# Refining a minibinder against an Aspergillus IgE-binding protein

The target is an IgE-binding protein from Aspergillus, or possibly one domain of it.

Target sequence: MHISLLSSALALTLAAPSLAQVGGWITPDAGQTGTITDPSRVYCIIADGRLEASRDCTVFTSNGEGGFSSANGWLYLNEESAELGFASEEPSFLWQGRPAAIGGSTELLSYFTATDEEPVYGPTWNHVPGTNHVGIWTGDVSSEAPVWLSFVPESS

Starting binder sequence: MSEEQKKLAFELLKERALEIAKDNPKLLKQLKKNIKEAEEKYPNPTERQLFSGEVFNFLIRQQ

Backbone model:
Amino acid sequence: MHISLLSSALALTLAAPSLAQVGGWITPDAGQTGTITDPSRVYCIIADGRLEASRDCTVFTSNGEGGFSSANGWLYLNEESAELGFASEEPSFLWQGRPAAIGGSTELLSYFTATDEEPVYGPTWNHVPGTNHVGIWTGDVSSEAPVWLSFVPESS
Amino acid sequence: MSEEQKKLAFELLKERALEIAKDNPKLLKQLKKNIKEAEEKYPNPTERQLFSGEVFNFLIRQQ
Repeated sequence: MHISLLSSALALTLAAPSLAQVGGWITPDAGQTGTITDPSRVYCIIADGRLEASRDCTVFTSNGEGGFSSANGWLYLNEESAELGFASEEPSFLWQGRPAAIGGSTELLSYFTATDEEPVYGPTWNHVPGTNHVGIWTGDVSSEAPVWLSFVPESS
Repeated sequence: MSEEQKKLAFELLKERALEIAKDNPKLLKQLKKNIKEAEEKYPNPTERQLFSGEVFNFLIRQQ
């Protein structure tokens, strides 16, 4: 519990840099590879869509248009399960985030339609207690644990 | 979370903290001391993970 608070608070307090204010919501450049992690980078999305401590993080490639592909398929929100997973075909929703103040990460990953200026889901997600899936955040702190997601580019 | 995953989470947190501190000798020395203390005082991975997270959180704020 306490670990999540540090990472989230630090990310939010560092959001003051001018790039985040000017650029709005962005997607990583086409072809950029990276992992999707919590703010501490201890937890990452693994092959079944859960957010877990692992050295075997799913590697995503940005298509530059809000899609994140991987060997497991495209990152998407399964609206039936209300959890993140992988699709065999590119979904119609777009992943966008905010540029980090330093380090090139895209933080506060959120899920948009092609026409919306505001996220349909996110930037707060539910790190589902017990299963570690990433689900829709509803604000029910009695049963949900908040988490935020970053795209962390691989060093080139 | 399994015992193996708790151990891994601590190792990853340690690696992350040392990478952040790699070019700051004062912070690096402090983090190595805190890591050593956590490993000696809290052999239970769950307690060590929670304690180390709080210490790591504090040290990041010192930057």

All structures and binding outcomes here are computed predictions, not laboratory measurements.

## Variant 1

Problem: Binder Arg16, in helix 1, rests against target Arg41, while binder Leu28, in helix 2, has no steady target partner. What do Arg16→Gly and Leu28→Tyr do to the starting design?

Solution: The calculation strongly favors this variant, which becomes the parent sequence, the basis for further changes. Gly16 only grazes target Ser40 and Arg41, and Tyr28 makes no lasting contact. The binder shifts, bringing its Ile20 against target Arg41 and Ile102, and its Gln63 against Ile102. Relief of repulsion between the two arginines is a plausible reason, though the changes are not tested separately.

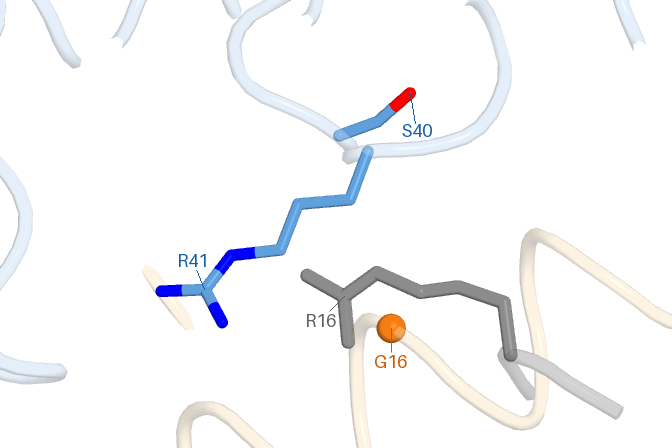
Arg16→Gly, with the old side chain in gray, the new residue in orange, and target Ser40 and Arg41 in blue. Only one of the repeated predictions is pictured each time, with dashes for its possible hydrogen bonds; only those that persist from model to model count as bonds in the text.

## Variant 2

Problem: In binder helix 3, Leu50 brushes target His2 and Ile3, and Gly53 has no regular contact. How do Leu50→Arg and Gly53→Asn fare?

Solution: The pair is neither favored nor disfavored, so the parent sequence stays. The binder moves, but neither new residue engages the target steadily, suggesting that Leu50's light contacts are dispensable.

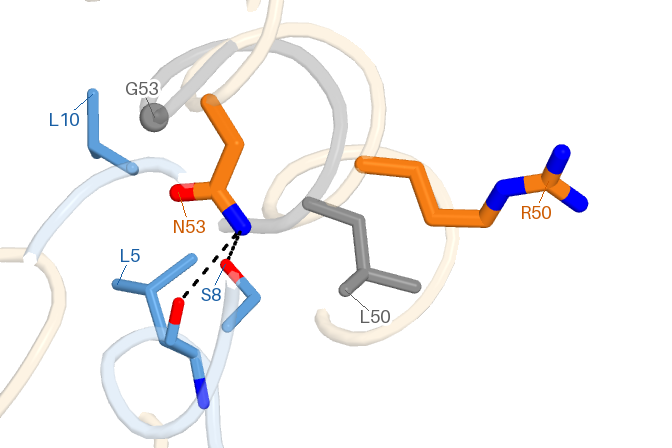
Leu50→Arg and Gly53→Asn with target Leu5, Ser8 and Leu10, the old binder overlaid on the new pose.

## Variant 3

Problem: Binder Glu19 (helix 1) lightly touches target Arg41 and Ser155, and binder Glu54 (helix 3) grazes target Leu6. What follows from Glu19→Arg and Glu54→Arg?

Solution: The variant is strongly disfavored and is dropped. The binder cannot be placed reliably, so new contacts are unknown. Arg19 may repel target Arg41, but either charge reversal could be responsible.

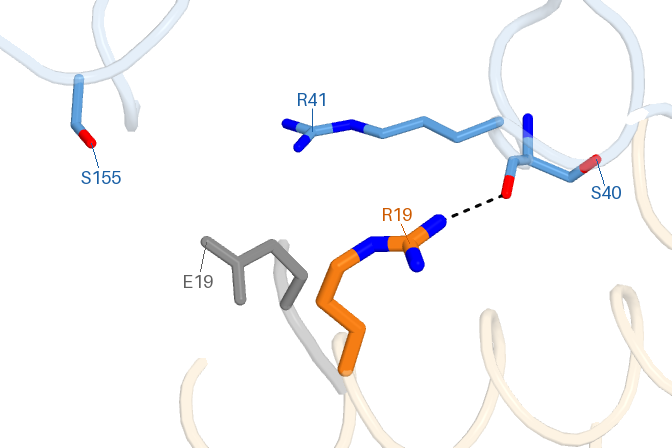
Glu19→Arg with target Ser40, Arg41 and Ser155.

## Variant 4

Problem: Binder Leu27 (helix 2) skims target Ile102, and binder Gln49 (helix 3) skims target Ile3. How do Leu27→Glu and Gln49→Asn compare with the parent sequence?

Solution: The calculation heavily disfavors them, and neither is kept. No dependable arrangement emerges, and such faint original contacts do not explain so large a loss.

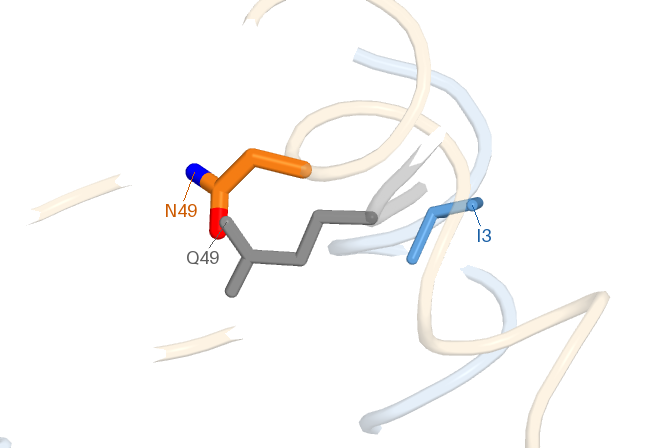
Gln49→Asn with target Ile3, overlaid on the parent's pose.

## Variant 5

Problem: Binder Leu13 (helix 1) sits against target Val42, while binder Asn57 (helix 3) lacks a steady partner. What happens with Leu13→Ile and Asn57→Arg?

Solution: The parent sequence is favored by a wide margin, and the variant's placement is uncertain. Isoleucine branches next to the backbone and may suit this helix less well than leucine, although Arg57 could also contribute.

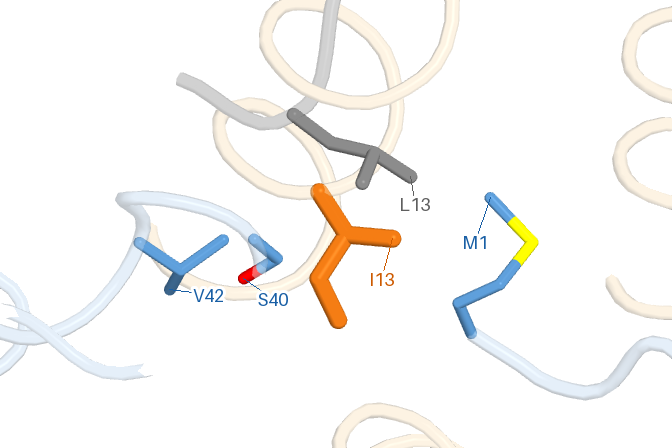
Leu13→Ile with target Met1, Ser40 and Val42.

## Variant 6

Problem: Binder Leu13 lies against target Val42, and binder Phe51 (helix 3) has no consistent target contact. What happens with Leu13→Phe and Phe51→Leu?

Solution: Favored by the calculation, this variant becomes the parent sequence. The binder repositions, with Phe13 still against target Val42 and Leu51 without a steady partner. The aromatic ring may cover valine's nonpolar surface more fully, but its effect cannot be separated from that of Leu51.

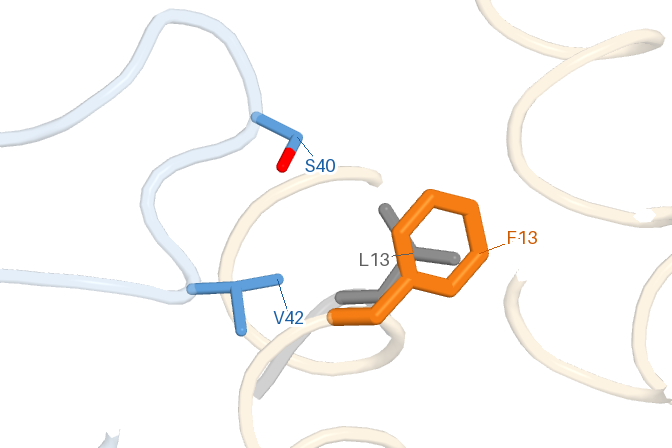
Leu13→Phe with target Ser40 and Val42.

## Variant 7

Problem: In binder helix 1, Leu8 leans on target Arg55, and Glu19 brushes target Arg41 and Ser155. What do Leu8→Arg and Glu19→Ser do?

Solution: They are sharply disfavored and set aside, with no reliable complex predicted. Arg8 would bring positive charge toward target Arg55 while Ser19 removes negative charge near target Arg41, so electrostatics is a likely cause.

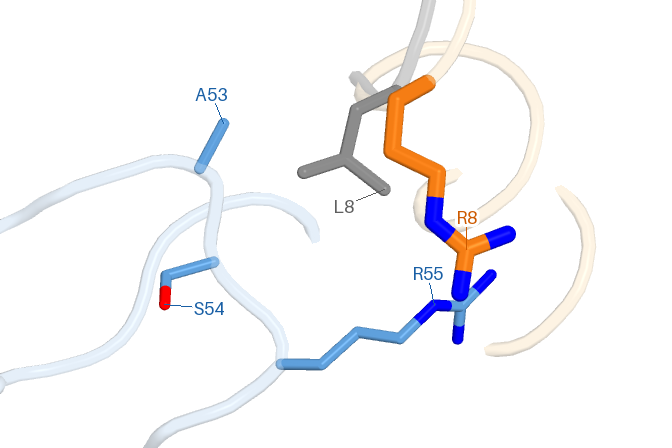
Leu8→Arg with target Ala53, Ser54 and Arg55, overlaid on the parent's pose.

## Variant 8

Problem: Binder Gln49 now grazes target Val42, and binder Asn57 grazes target Leu5. How do Gln49→Arg and Asn57→Asp fare?

Solution: The calculation favors the pair, and both enter the parent sequence. In a shifted pose, Arg49 settles against target Val42, while Asp57 holds no steady contact. Arginine's long side chain may supply extra packing surface, though Asp57 could help indirectly by offsetting the added charge.

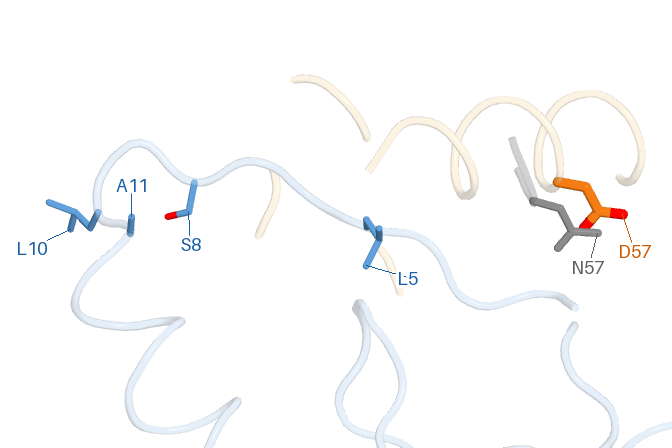
Asn57→Asp with target Leu5, Ser8, Leu10 and Ala11.

## Variant 9

Problem: Binder Gly16 lightly touches target Ser40 and Arg41, and binder Arg49 rests on target Val42. What is the effect of Gly16→Arg and Arg49→Gln?

Solution: This variant is strongly disfavored, and the parent sequence stands. Its position on the target is unresolved. It may both restore repulsion with target Arg41 and loosen the packing on Val42.

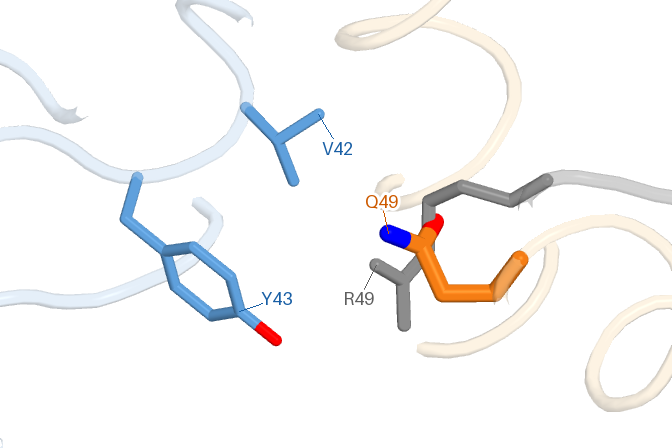
Arg49→Gln with target Val42 and Tyr43, overlaid on the parent's pose.

## Variant 10

Problem: Binder Gly16 skims target Ser40 and Arg41, whereas binder Asp57 has no regular partner. What about Gly16→Arg with Asp57→Asn?

Solution: The calculation greatly disfavors the combination, which is discarded. No clear binding geometry is predicted. Both changes make the binder more positive, which may suit the target's arginines poorly.

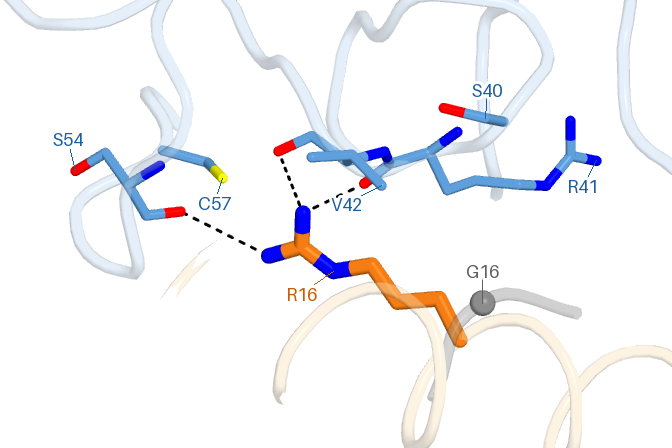
Gly16→Arg with target Ser40, Arg41, Val42, Ser54 and Cys57.

## Variant 11

Problem: The binder's terminal Gln63 no longer contacts the target steadily, and its Gly16 borders target Ser40 and Arg41. How do Gly16→Arg and Gln63→Leu fare?

Solution: Heavily disfavored, they are not carried forward. The binder has no trustworthy placement despite retaining Arg49 and Asp57, which casts suspicion on Arg16.

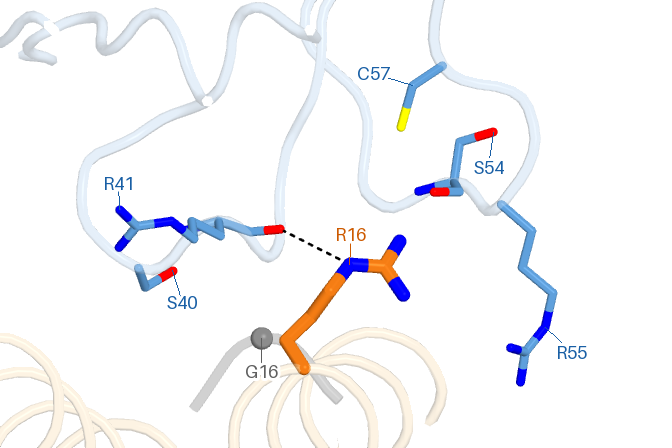
Gly16→Arg with target Ser40, Arg41, Ser54, Arg55 and Cys57.

## Variant 12

Problem: With binder Gly16 grazing target Ser40 and Arg41, and binder Gln63 lacking a steady partner, what do Gly16→Arg and Gln63→Lys do?

Solution: The parent sequence is strongly favored over this variant, whose pose is uncertain. Arg16 has now lost alongside four different changes. Repulsion or crowding near target Arg41 is the simplest inference, although Arg16 is never restored alone.

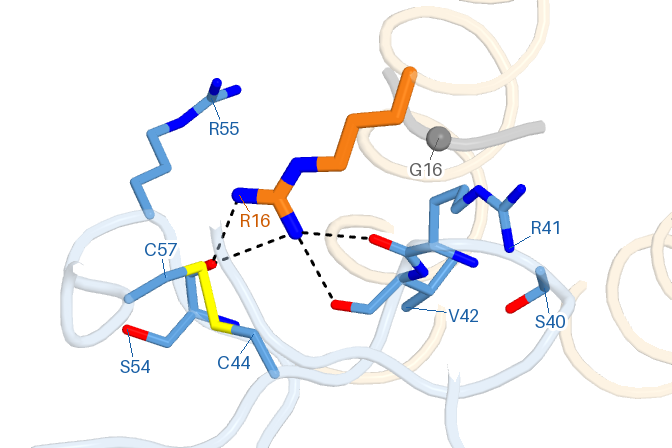
Gly16→Arg with target Ser40, Arg41, Val42, Cys44, Ser54, Arg55 and Cys57.

## Variant 13

Problem: Binder Glu15 (helix 1) forms a salt bridge with target Arg55, and binder Ile60 (helix 3) presses against target Ile102. What follows from Glu15→Asp and Ile60→Glu?

Solution: The calculation sharply disfavors the pair, so the parent sequence remains. No reliable complex emerges. Aspartate keeps the charge but may be too short for the salt bridge, while glutamate would put a charge against a nonpolar side chain.

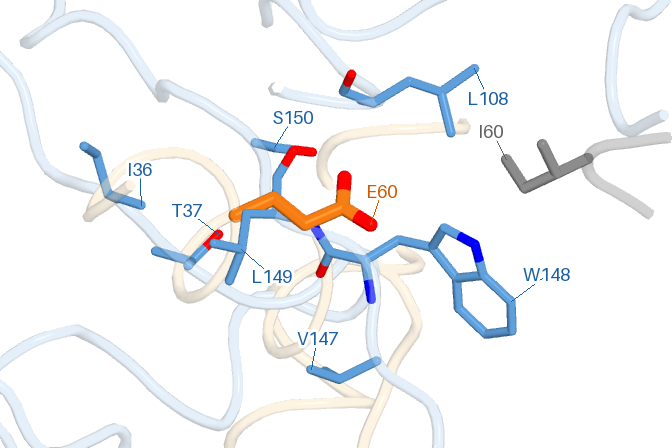
Ile60→Glu with target Ile36, Thr37, Leu108 and Val147 through Ser150, overlaid on the parent's pose.

## Variant 14

Problem: Binder Leu12 (helix 1) nestles among target Val42, Ala53, Ser54 and Arg55, while binder Gln63 has no lasting contact. How do Leu12→Val and Gln63→Met fare?

Solution: They are disfavored by a large margin and dropped. The variant cannot be positioned with confidence. The shorter valine may fail to span the two target loops that leucine reaches.

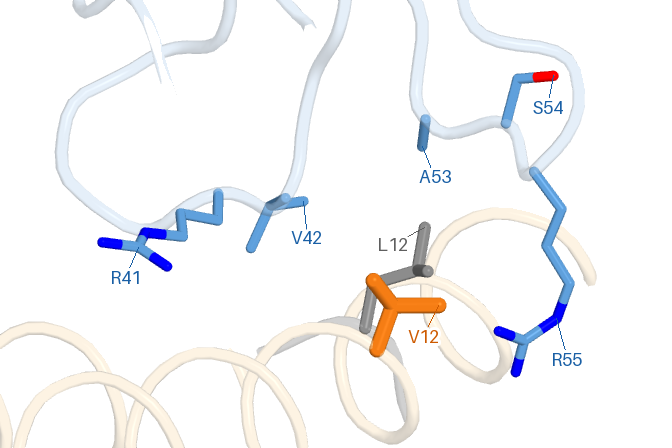
Leu12→Val with target Arg41, Val42, Ala53, Ser54 and Arg55, overlaid on the parent's pose.

## Variant 15

Problem: Binder Leu12 contacts target Val42 and Ala53 through Arg55, and binder Gln63 lacks a regular partner. What do Leu12→Tyr and Gln63→Phe do?

Solution: The calculation strongly disfavors this variant, leaving the parent sequence in place. Its docking is unresolved, but tyrosine may be too bulky. Together with the valine result, this suggests a leucine-sized site, although position 63 changes in both variants.

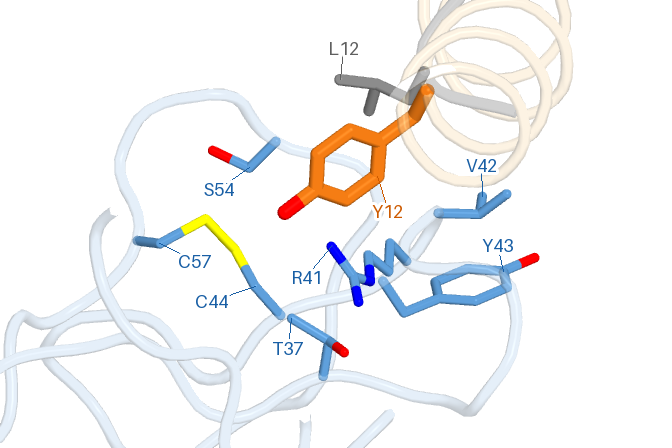
Leu12→Tyr with target Thr37, Arg41 through Cys44, Ser54 and Cys57, overlaid on the parent's pose.

## Variant 16

Problem: Binder Phe13 lies against target Val42, and binder Gln63 has no steady contact. What is the effect of Phe13→Thr and Gln63→Asn?

Solution: The pair is greatly disfavored and is not kept. No dependable pose is found. Threonine offers target Val42 less nonpolar surface and, like isoleucine in variant 5, branches next to the backbone, a possible shared cause.

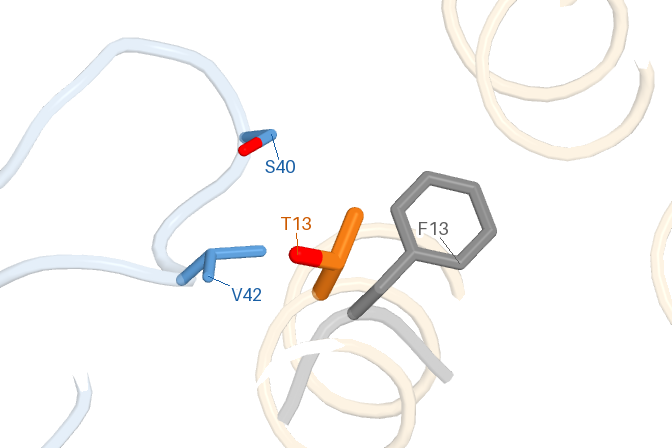
Phe13→Thr with target Ser40 and Val42, overlaid on the parent's pose.

## Variant 17

Problem: At the binder's two ends, Met1 brushes target Tyr43 and Ala53, and Gln63 has no consistent partner. How do Met1→Leu and Gln63→Trp fare?

Solution: The calculation heavily disfavors them, and the parent sequence is retained. The variant's placement is unreliable, and the sparse original contacts do not explain why.

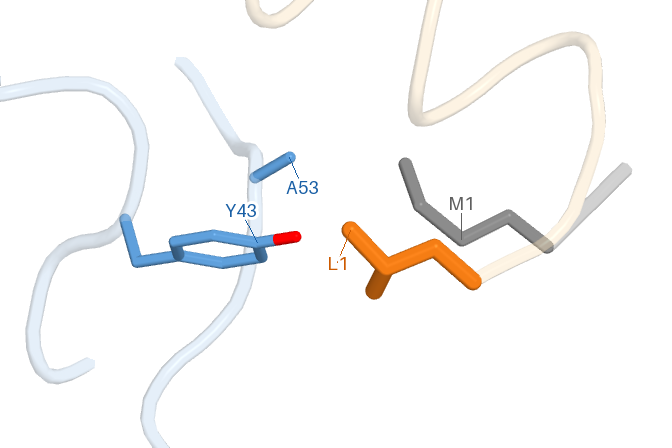
Met1→Leu with target Tyr43 and Ala53, overlaid on the parent's pose.

## What the predictions favor

The best design is variant 8, which is strongly favored over the start and has a confidently predicted interface. It carries Leu13→Phe, Arg16→Gly, Leu28→Tyr, Gln49→Arg, Phe51→Leu and Asn57→Asp.

Final binder sequence: MSEEQKKLAFELFKEGALEIAKDNPKLYKQLKKNIKEAEEKYPNPTERRLLSGEVFDFLIRQQ

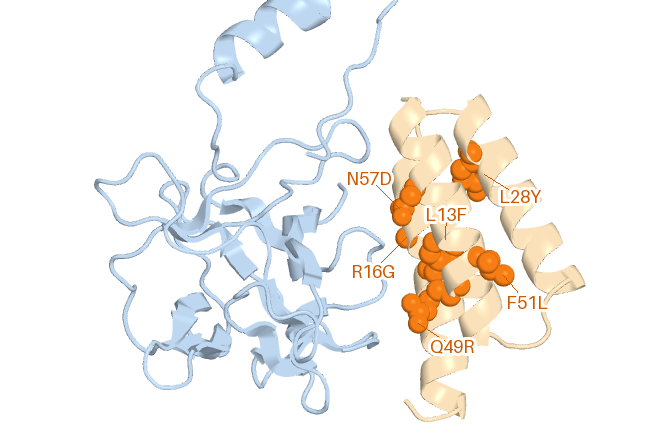
The final complex, with the target in pale blue, the binder in pale orange, and side chains that differ from the start as orange spheres.

Binder helix 1 carries most of the modelled interface. The predictions favor leucine at position 12, between target Val42 and the Ala53 to Arg55 loop, and a large nonpolar residue such as phenylalanine at 13, against Val42. Target Arg55 is met by the binder's nonpolar Leu8 and its long, acidic Glu15. Binder Ile20 lies against target Arg41 and Ile102. From helix 3, the long Arg49 reaches target Val42, and the nonpolar Ile60 meets target Ile102.

Because the changes come in pairs, advice on any single position is an inference. The predictions favor glycine over arginine at binder position 16, and avoiding positive charge at 8 and 19, which also lie near the target's arginines. They also favor avoiding smaller or bulkier residues at 12, branching next to the backbone at 13, a shorter acid at 15 and a negative charge at 60.